A review of minibinder variants against Spt5

The binder covers a surface of the Thermoprotei transcription elongation factor Spt5 made up of a strand, its adjoining loops and two helices. Every structure and outcome here is computed, and no binding has been measured.

Target sequence: MGEKSSKGTRFYAFRVTVGQEYNVAQLLYNRAKGGGYRVYSIVVVPGVRGLVFIECDALYEAQRLVMGMKHVRGAVRGAISYQEMEALIKPKPIVESVKVGDIIEIIRGPFAGMRGKIVSVDPTRNEVKVELAEAVYVLPVTISAEDIKVVQKAEAQS

Starting binder: SEEEIRKRAEELEKRAKELNKELIKIGFQKLIPAIPENGDEEILKRMEKLLDHAQKRLEELKKQ

Predicted complex (target, then binder):
């Protein structure tokens, strides 16, 4: 009754010239649409430069599709599952991408337009505490992570 | 049926094209589904879910 029918569907990444991701994806799509390839999707992931992902049943199918394609440099070792691709495409909550020490700008609410430094992050409540740049505010304020944008990342520290 | 699957694939392709036009306008990279010669319901459902995620990303970016 609840039987799951699953093909071992994977995405195979190919290195492409940075800046050519859209062009390569379009050319691969046109080739695949012409037939003769068991390719299910061609994906360019926002923020992942220099890669094009081809969804198919086996690497050799993706290699056949890219054969002779300008700007394609070769397969990247390893493939990713549908679930891993889904995670790459899903919008990431900004609260998961910020850390203590990041400089942010508040974009909504009574503090809109002000900048500050994150002093704590609460992923569960989707909130950050921010120490505002204005000296008049002594205590950190709690701001929804949806109401901020990052203007400067903290330096990496181990 | 095969005819229903083909119509669904064409609908998803149109969705993808429209979504890509909006994503490109705001600097996002393109999501291009390929329509297989004999795709099935499972493949189309996975494609639709990926398009839904990309749509949601577009909506989040428009808030900025």
């Amino acid at each position: 009754m609840g039987e799951k029918s699953s093909k071992g569907t994977r995405f195979y990444a190919f290195r492409v010239t940075v800046g050519q991701e859209y062009n390569v994806a379009q050319l691969l799509y046109n080739r695949a649409k012409g037939g003769g390839y068991r390719v299910y999707s061609i994906v360019v992931v926002p923020g992942v430069r220099g890669l094009v992902f081809i969804e198919c049943d086996a690497l050799y199918e993706a290699q056949r599709l890219v054969m002779g394609m300008k700007h394609v440099r070769g397969a990247v070792r390893g493939a990713i599952s549908y679930q891993e691709m889904e995670a790459l495409i899903k919008p990431k909550p900004i609260v998961e991408s910020v850390k203590v020490g990041d400089i942010i700008e508040i974009i909504r609410g009574p503090f809109a337009g002000m900048r500050g430094k994150i002093v704590s992050v609460d992923p569960t409540r989707n909130e950050v505490k921010v120490e505002l740049a204005e000296a008049v505010y002594v205590l950190p304020v709690t701001i929804s992570a949806e109401d901020i944008k990052v203007v400067q990342k903290a330096e990496a520290q181990s | 049926s095969e005819e229903e699957i083909r119509k669904r694939a064409e609908e998803l392709e149109k969705r993808a094209k429209e979504l890509n036009k909006e994503l490109i306008k705001i600097g996002f990279q393109k999501l291009i589904p390929a329509i297989p010669e004999n795709g099935d319901e499972e493949i189309l459902k996975r494609m639709e879910k990926l398009l839904d995620h990309a749509q949601k990303r577009l909506e989040e970016l428009k808030k900025q």

The 64-residue binder has two helices joined by loops and a short strand. Each design edits the parent sequence, meaning the best one so far.

1. F28P edits the loop before the binder's strand, where Phe28 rests against target Pro46. Predicted affinity falls, and the parent sequence stays. No reliable pose emerges, perhaps because proline removes the aromatic contact and restricts the backbone.

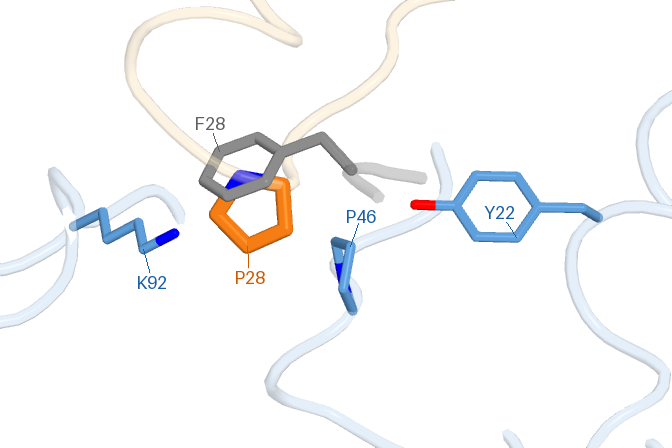
F28P with target Tyr22, Pro46 and Lys92, showing the old side chain in gray, the new one in orange and target residues in blue. Only one of the repeated predictions is pictured each time, with dashes for its possible hydrogen bonds; the text goes by what most predictions agree on, which may be fewer bonds.

2. E42F replaces a second-helix glutamate that only grazes target Lys7. The edit is expected to help and joins the parent sequence. Phe42 also just brushes that lysine, so its own contacts do not explain the gain. Elsewhere, binder Gln29 and Ile35 meet target Pro46 and Ala32 respectively, and binder Ala34 gains a backbone hydrogen bond with target Tyr40, while binder Glu60 leaves target Pro91.

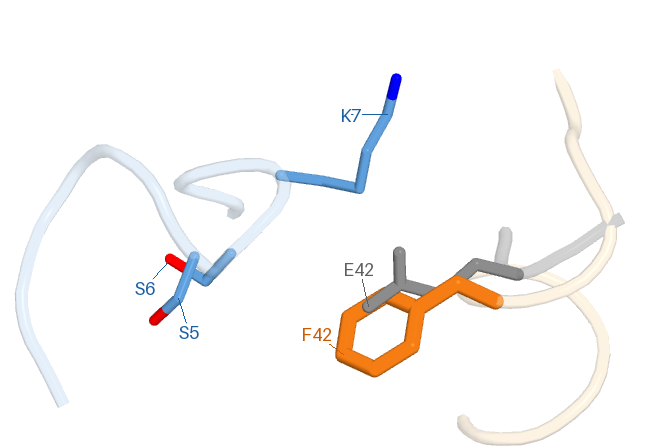
E42F with target Ser5, Ser6 and Lys7.

3. Q29E/I32P/F42E reverses the previous edit near target Lys7 and alters the binder's strand and following loop. Gln29 touches target Pro46, while Ile32 contacts target Ala25, Tyr29 and Ile42, pairing backbones with the last. The predicted effect is strongly negative, and the edits are dropped. The binder cannot be placed reliably. Proline cannot donate a backbone hydrogen bond, which may matter, but no edit is isolated.

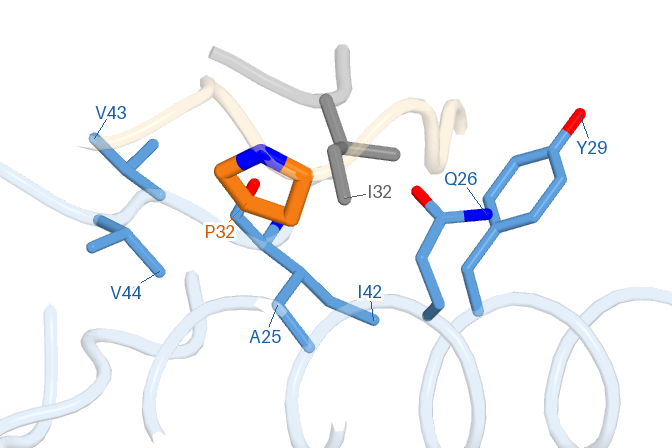
I32P, overlaid on the parent pose, with target Ala25, Tyr29 and Ile42.

4. D40P/R57V/E60D edits a loop and the second helix. Asp40 forms a salt bridge with target Lys7, Arg57 lies along target Ile89 to Pro91 and hydrogen-bonds to the Ile89 backbone, and Glu60 has no steady partner. The design comes out behind in the prediction and is set aside. Its pose is uncertain, and valine's inability to replace arginine's reach and hydrogen bond is one possible cause.

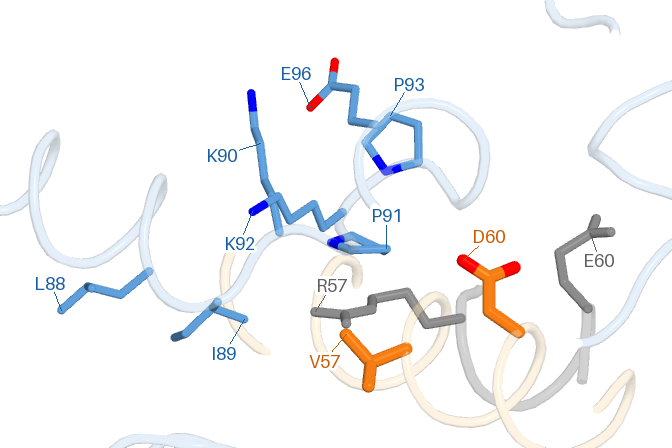
R57V/E60D with target Leu88 through Pro93.

5. L31S changes a strand residue that sits against target Val43. Predicted affinity falls sharply, so leucine stays. No dependable pose results, suggesting that small, polar serine cannot supply the hydrophobic packing needed here.

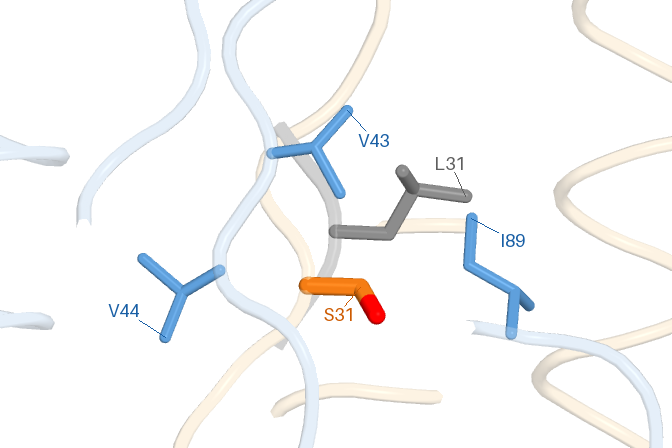
L31S with target Val43, Val44 and Ile89.

6. Q29E/H53M replaces the strand glutamine beside target Pro46 and a second-helix histidine that hydrogen-bonds to target Glu86 and touches Lys90. The pair is predicted to be very harmful and is not kept. The model settles on no clear pose. Either the added charge or the lost hydrogen bond could be responsible.

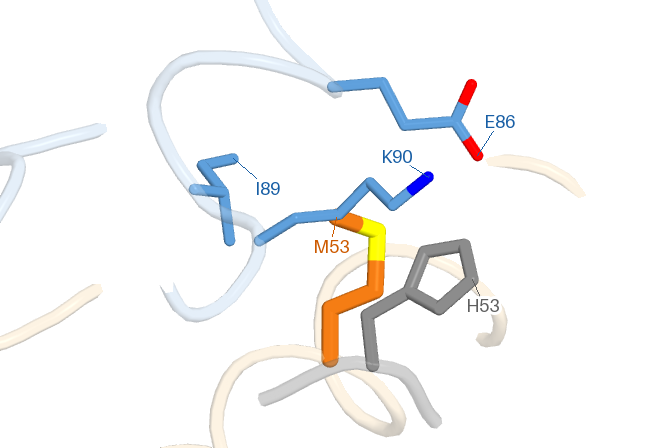
H53M with target Glu86, Ile89 and Lys90.

7. I35F enlarges a loop residue in contact with target Ala32. It is predicted to be harmless but no better, leaving the parent sequence unchanged. Phe35 reaches target Tyr29 and Lys33 as well, so wider contact here apparently adds little.

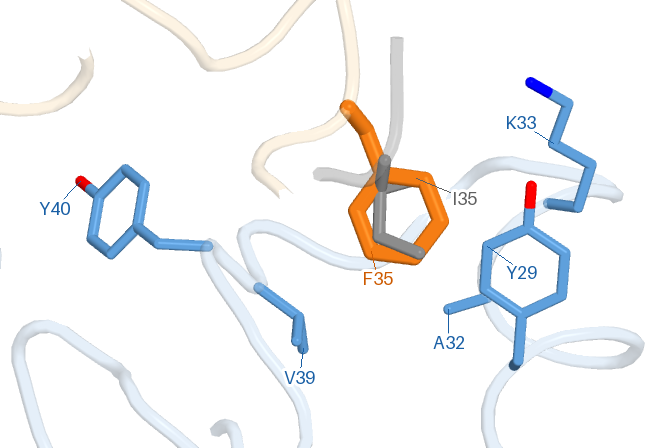
I35F with target Tyr29, Ala32 and Lys33.

8. E13A/Q29D/L50V spans both helices and the strand. Glu13 hydrogen-bonds to target Tyr29 and pairs with the charge of Lys33, Gln29 meets target Pro46, and Leu50 nestles among target Tyr82, Met85, Glu86 and Ile89. The combination is expected to hurt badly and is discarded. With no trustworthy pose, lost polar bonds, an acidic strand and reduced packing all remain plausible causes.

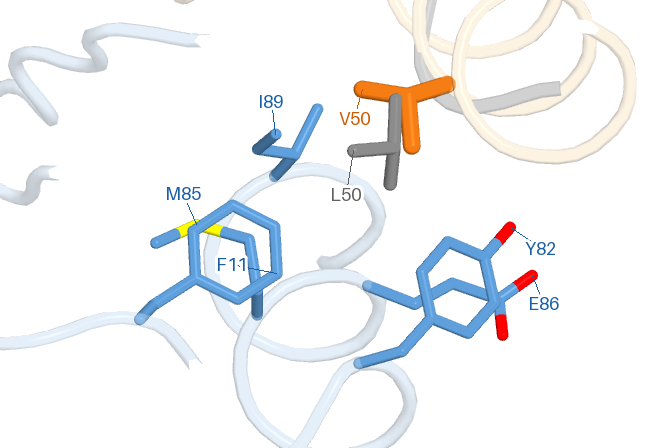
L50V, overlaid on the parent pose, with target Tyr82, Met85, Glu86 and Ile89.

9. A34F/K49G edits a loop alanine that pairs backbones with target Tyr40 and a second-helix lysine that skims target Tyr82 and Glu86. The predicted effect is negative, and neither edit is kept. Both new residues make only faint contact. The Tyr40 bond disappears, as do the binder strand's contacts with target Val43, Val44 and Pro46, although packing on target Pro91 grows. The bulky ring may displace the strand, or glycine may loosen the helix.

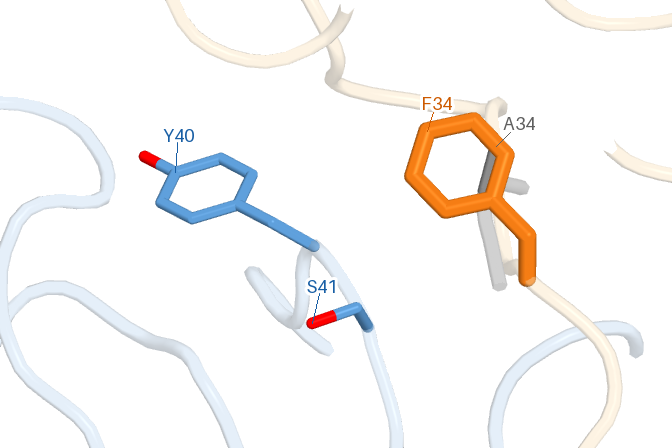
A34F, with the parent overlaid on the new pose, beside target Tyr40 and Ser41.

10. E13K/F42L reverses the charge of the first-helix glutamate bonded to target Tyr29 and Lys33, and trims the second-helix residue near target Lys7. Predicted affinity falls, and the parent sequence stands. The pose is unresolved. Repulsion between binder Lys13 and target Lys33 is plausible, though F42L may contribute.

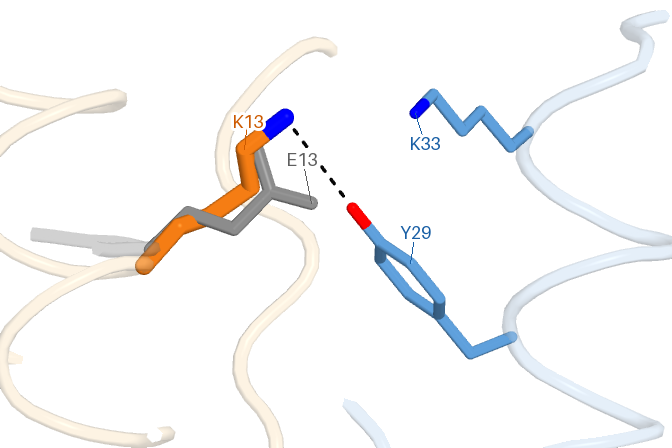
E13K with target Tyr29 and Lys33.

11. H53Q changes only the second-helix histidine that engages target Glu86 and Lys90. This design comes out far behind in the prediction, so histidine remains. No convincing pose forms. Since glutamine can also hydrogen-bond, the ring's shape or bonding geometry probably matters.

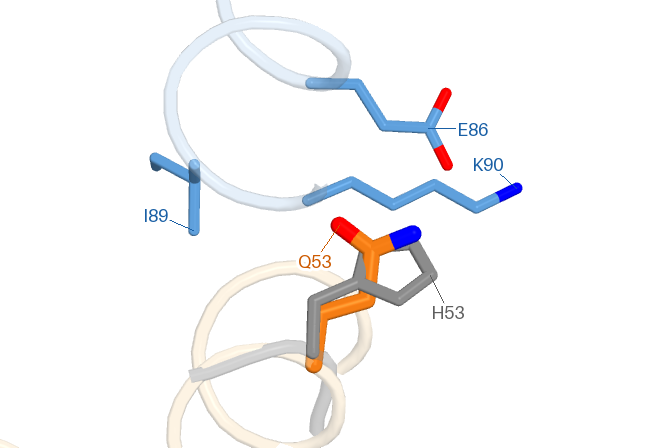
H53Q, overlaid on the parent pose, with target Glu86, Ile89 and Lys90.

12. I24K/K30M edits the first helix and the strand. Both old residues touch target Tyr22, and Lys30 pairs backbones with target Val44. Predicted affinity rises greatly, making this the parent sequence. Lys24 keeps the Tyr22 contact and adds a hydrogen bond through its backbone, while Met30 only skims target Ser41 to Val43. The pose shifts: binder Gln29 takes over the pairing with target Val44, and binder Phe28 reaches target Ile89. A better strand register may explain the gain, but neither edit can be credited alone.

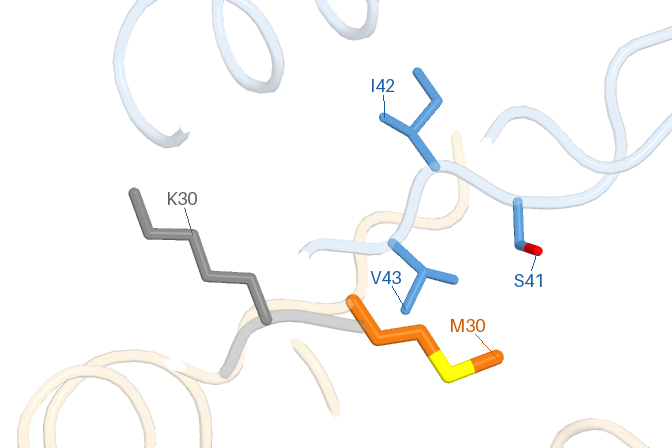
K30M, with the parent overlaid on the new pose, beside target Ser41, Ile42 and Val43.

13. F28Y/L50I alters the loop ring against target Pro46 and Ile89, and the second-helix leucine among target Phe11, Tyr82, Met85, Glu86 and Ile89. These edits are predicted to be very harmful and are dropped. In a shifted pose, Tyr28 keeps only target Pro46, Ile50 keeps only target Tyr82 and Ile89, and the pairing with target Val44 is lost. The added hydroxyl or the altered branching may fit these largely hydrophobic sites poorly.

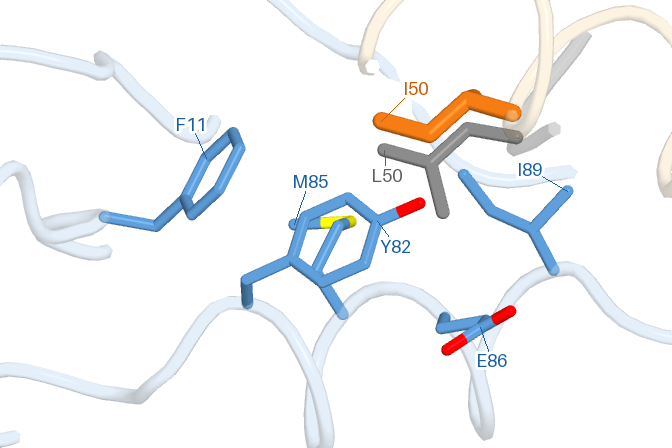
L50I with target Phe11, Tyr82, Met85, Glu86 and Ile89.

14. Q64L replaces the binder's last residue, which has no steady target contact. Predicted affinity is essentially unchanged, and the edit is not adopted. Leu64 meets target Ile94 and Ser97, and binder Lys63 reaches target Lys149 and Val150, but contacts from a presumably mobile chain end may be worth little.

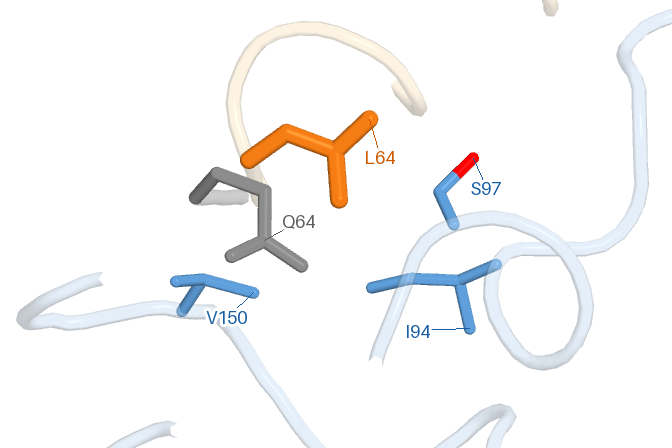
Q64L, with the parent overlaid on the new pose, beside target Ile94, Ser97 and Val150.

15. G27W/L31Q edits a loop glycine lying loosely near target Tyr22 and Val44 to Pro46, and the strand leucine, which now contacts target Ala25 and Tyr29 and pairs backbones with Ile42. The predicted effect is strongly negative, so the parent sequence holds. Trp27 leans on target Tyr22, which binder Lys24 no longer packs against, and Gln31 makes only glancing contacts, without the backbone bond. Crowding at 27 or polarity at 31 could be the cause, the latter echoing L31S.

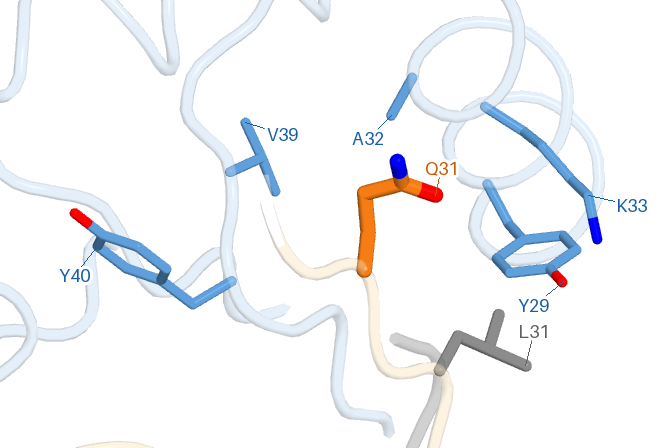
L31Q, with the parent overlaid on the new pose, beside target Tyr29, Ala32 and Tyr40.

16. L31F/I32P/D40W edits that same strand leucine and two loop residues: Ile32, which brushes target Tyr29 and Tyr40, and Asp40, now without a steady partner. The design comes out ahead in the prediction and becomes the parent sequence. Phe31 keeps leucine's contacts and adds packing on target Gln26 and Ile42, Trp40 lies against target Arg38 and Tyr40, and Pro32 stays peripheral. The added aromatic surface may help, though no edit is isolated. Proline, also present in design 3, is probably tolerated here because the backbone bond with target Ile42 has moved to binder position 31.

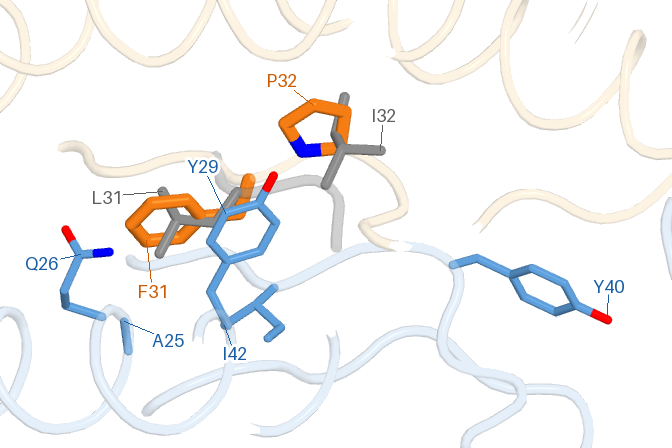
L31F/I32P with target Ala25, Gln26, Tyr29, Tyr40 and Ile42.

17. F31T/P33I/R46H replaces the strand ring on target Ala25, Gln26, Tyr29 and Ile42, a loop proline on target Tyr40, and a second-helix arginine hydrogen-bonded to target Thr9 and Tyr82. Predicted affinity falls steeply, and the edits are rejected. No reliable pose remains. Lost hydrophobic bulk at 31 would fit the earlier designs, but the other edits may share the blame.

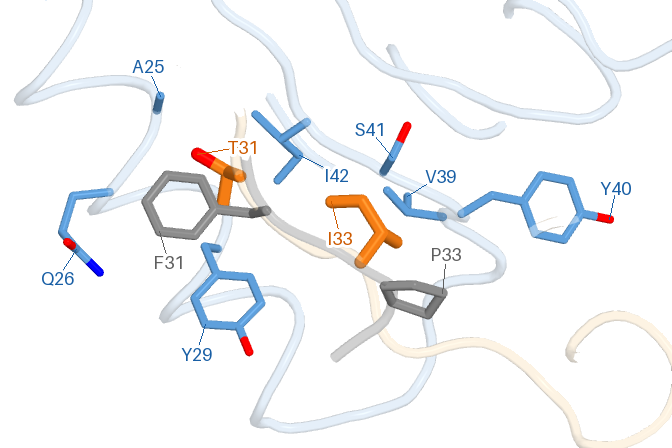
F31T/P33I, overlaid on the parent pose, with target Ala25, Tyr29, Tyr40 and Ile42.

The best overall is design 16, carrying I24K/K30M/L31F/I32P/D40W/E42F. It comes out far ahead of the start in the prediction, with a confidently modelled interface.

Final sequence: SEEEIRKRAEELEKRAKELNKELKKIGFQMFPPAIPENGWEFILKRMEKLLDHAQKRLEELKKQ

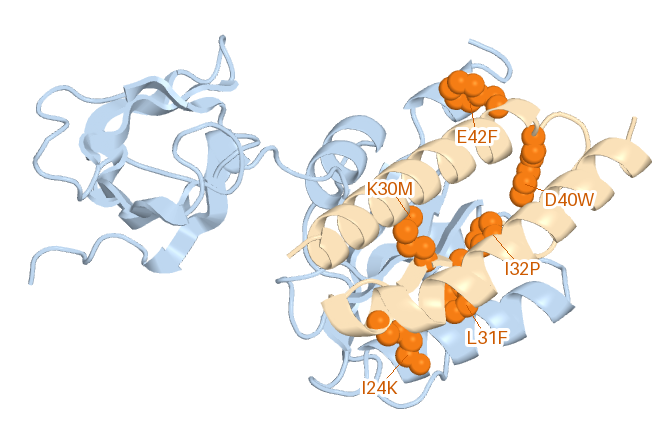
The final complex, with the target in pale blue, the binder in pale orange and side chains that differ from the start as orange spheres.

Against this target, the predictions favor a binder strand whose positions 29 and 31 pair backbones with target Val44 and Ile42, with a large hydrophobic side chain at 31. They favor keeping binder Phe28 against target Pro46 and Ile89, and binder Leu50 between target Tyr82 and Ile89. Around this core, binder Glu13 supplies an acid for target Tyr29 and Lys33, binder His53 a hydrogen-bonding ring for target Glu86, and binder Arg46 and Arg57 long donors for target Thr9 and the Leu88 and Ile89 backbone. Aromatics at binder 40 and 42 accompany predicted gains, although most positions are tested only in combination. The predictions disfavor polar residues at binder 31, proline at 28 and glutamine at 53, and, less certainly, acids at 29, lysine at 13 and beta-branched residues at 50.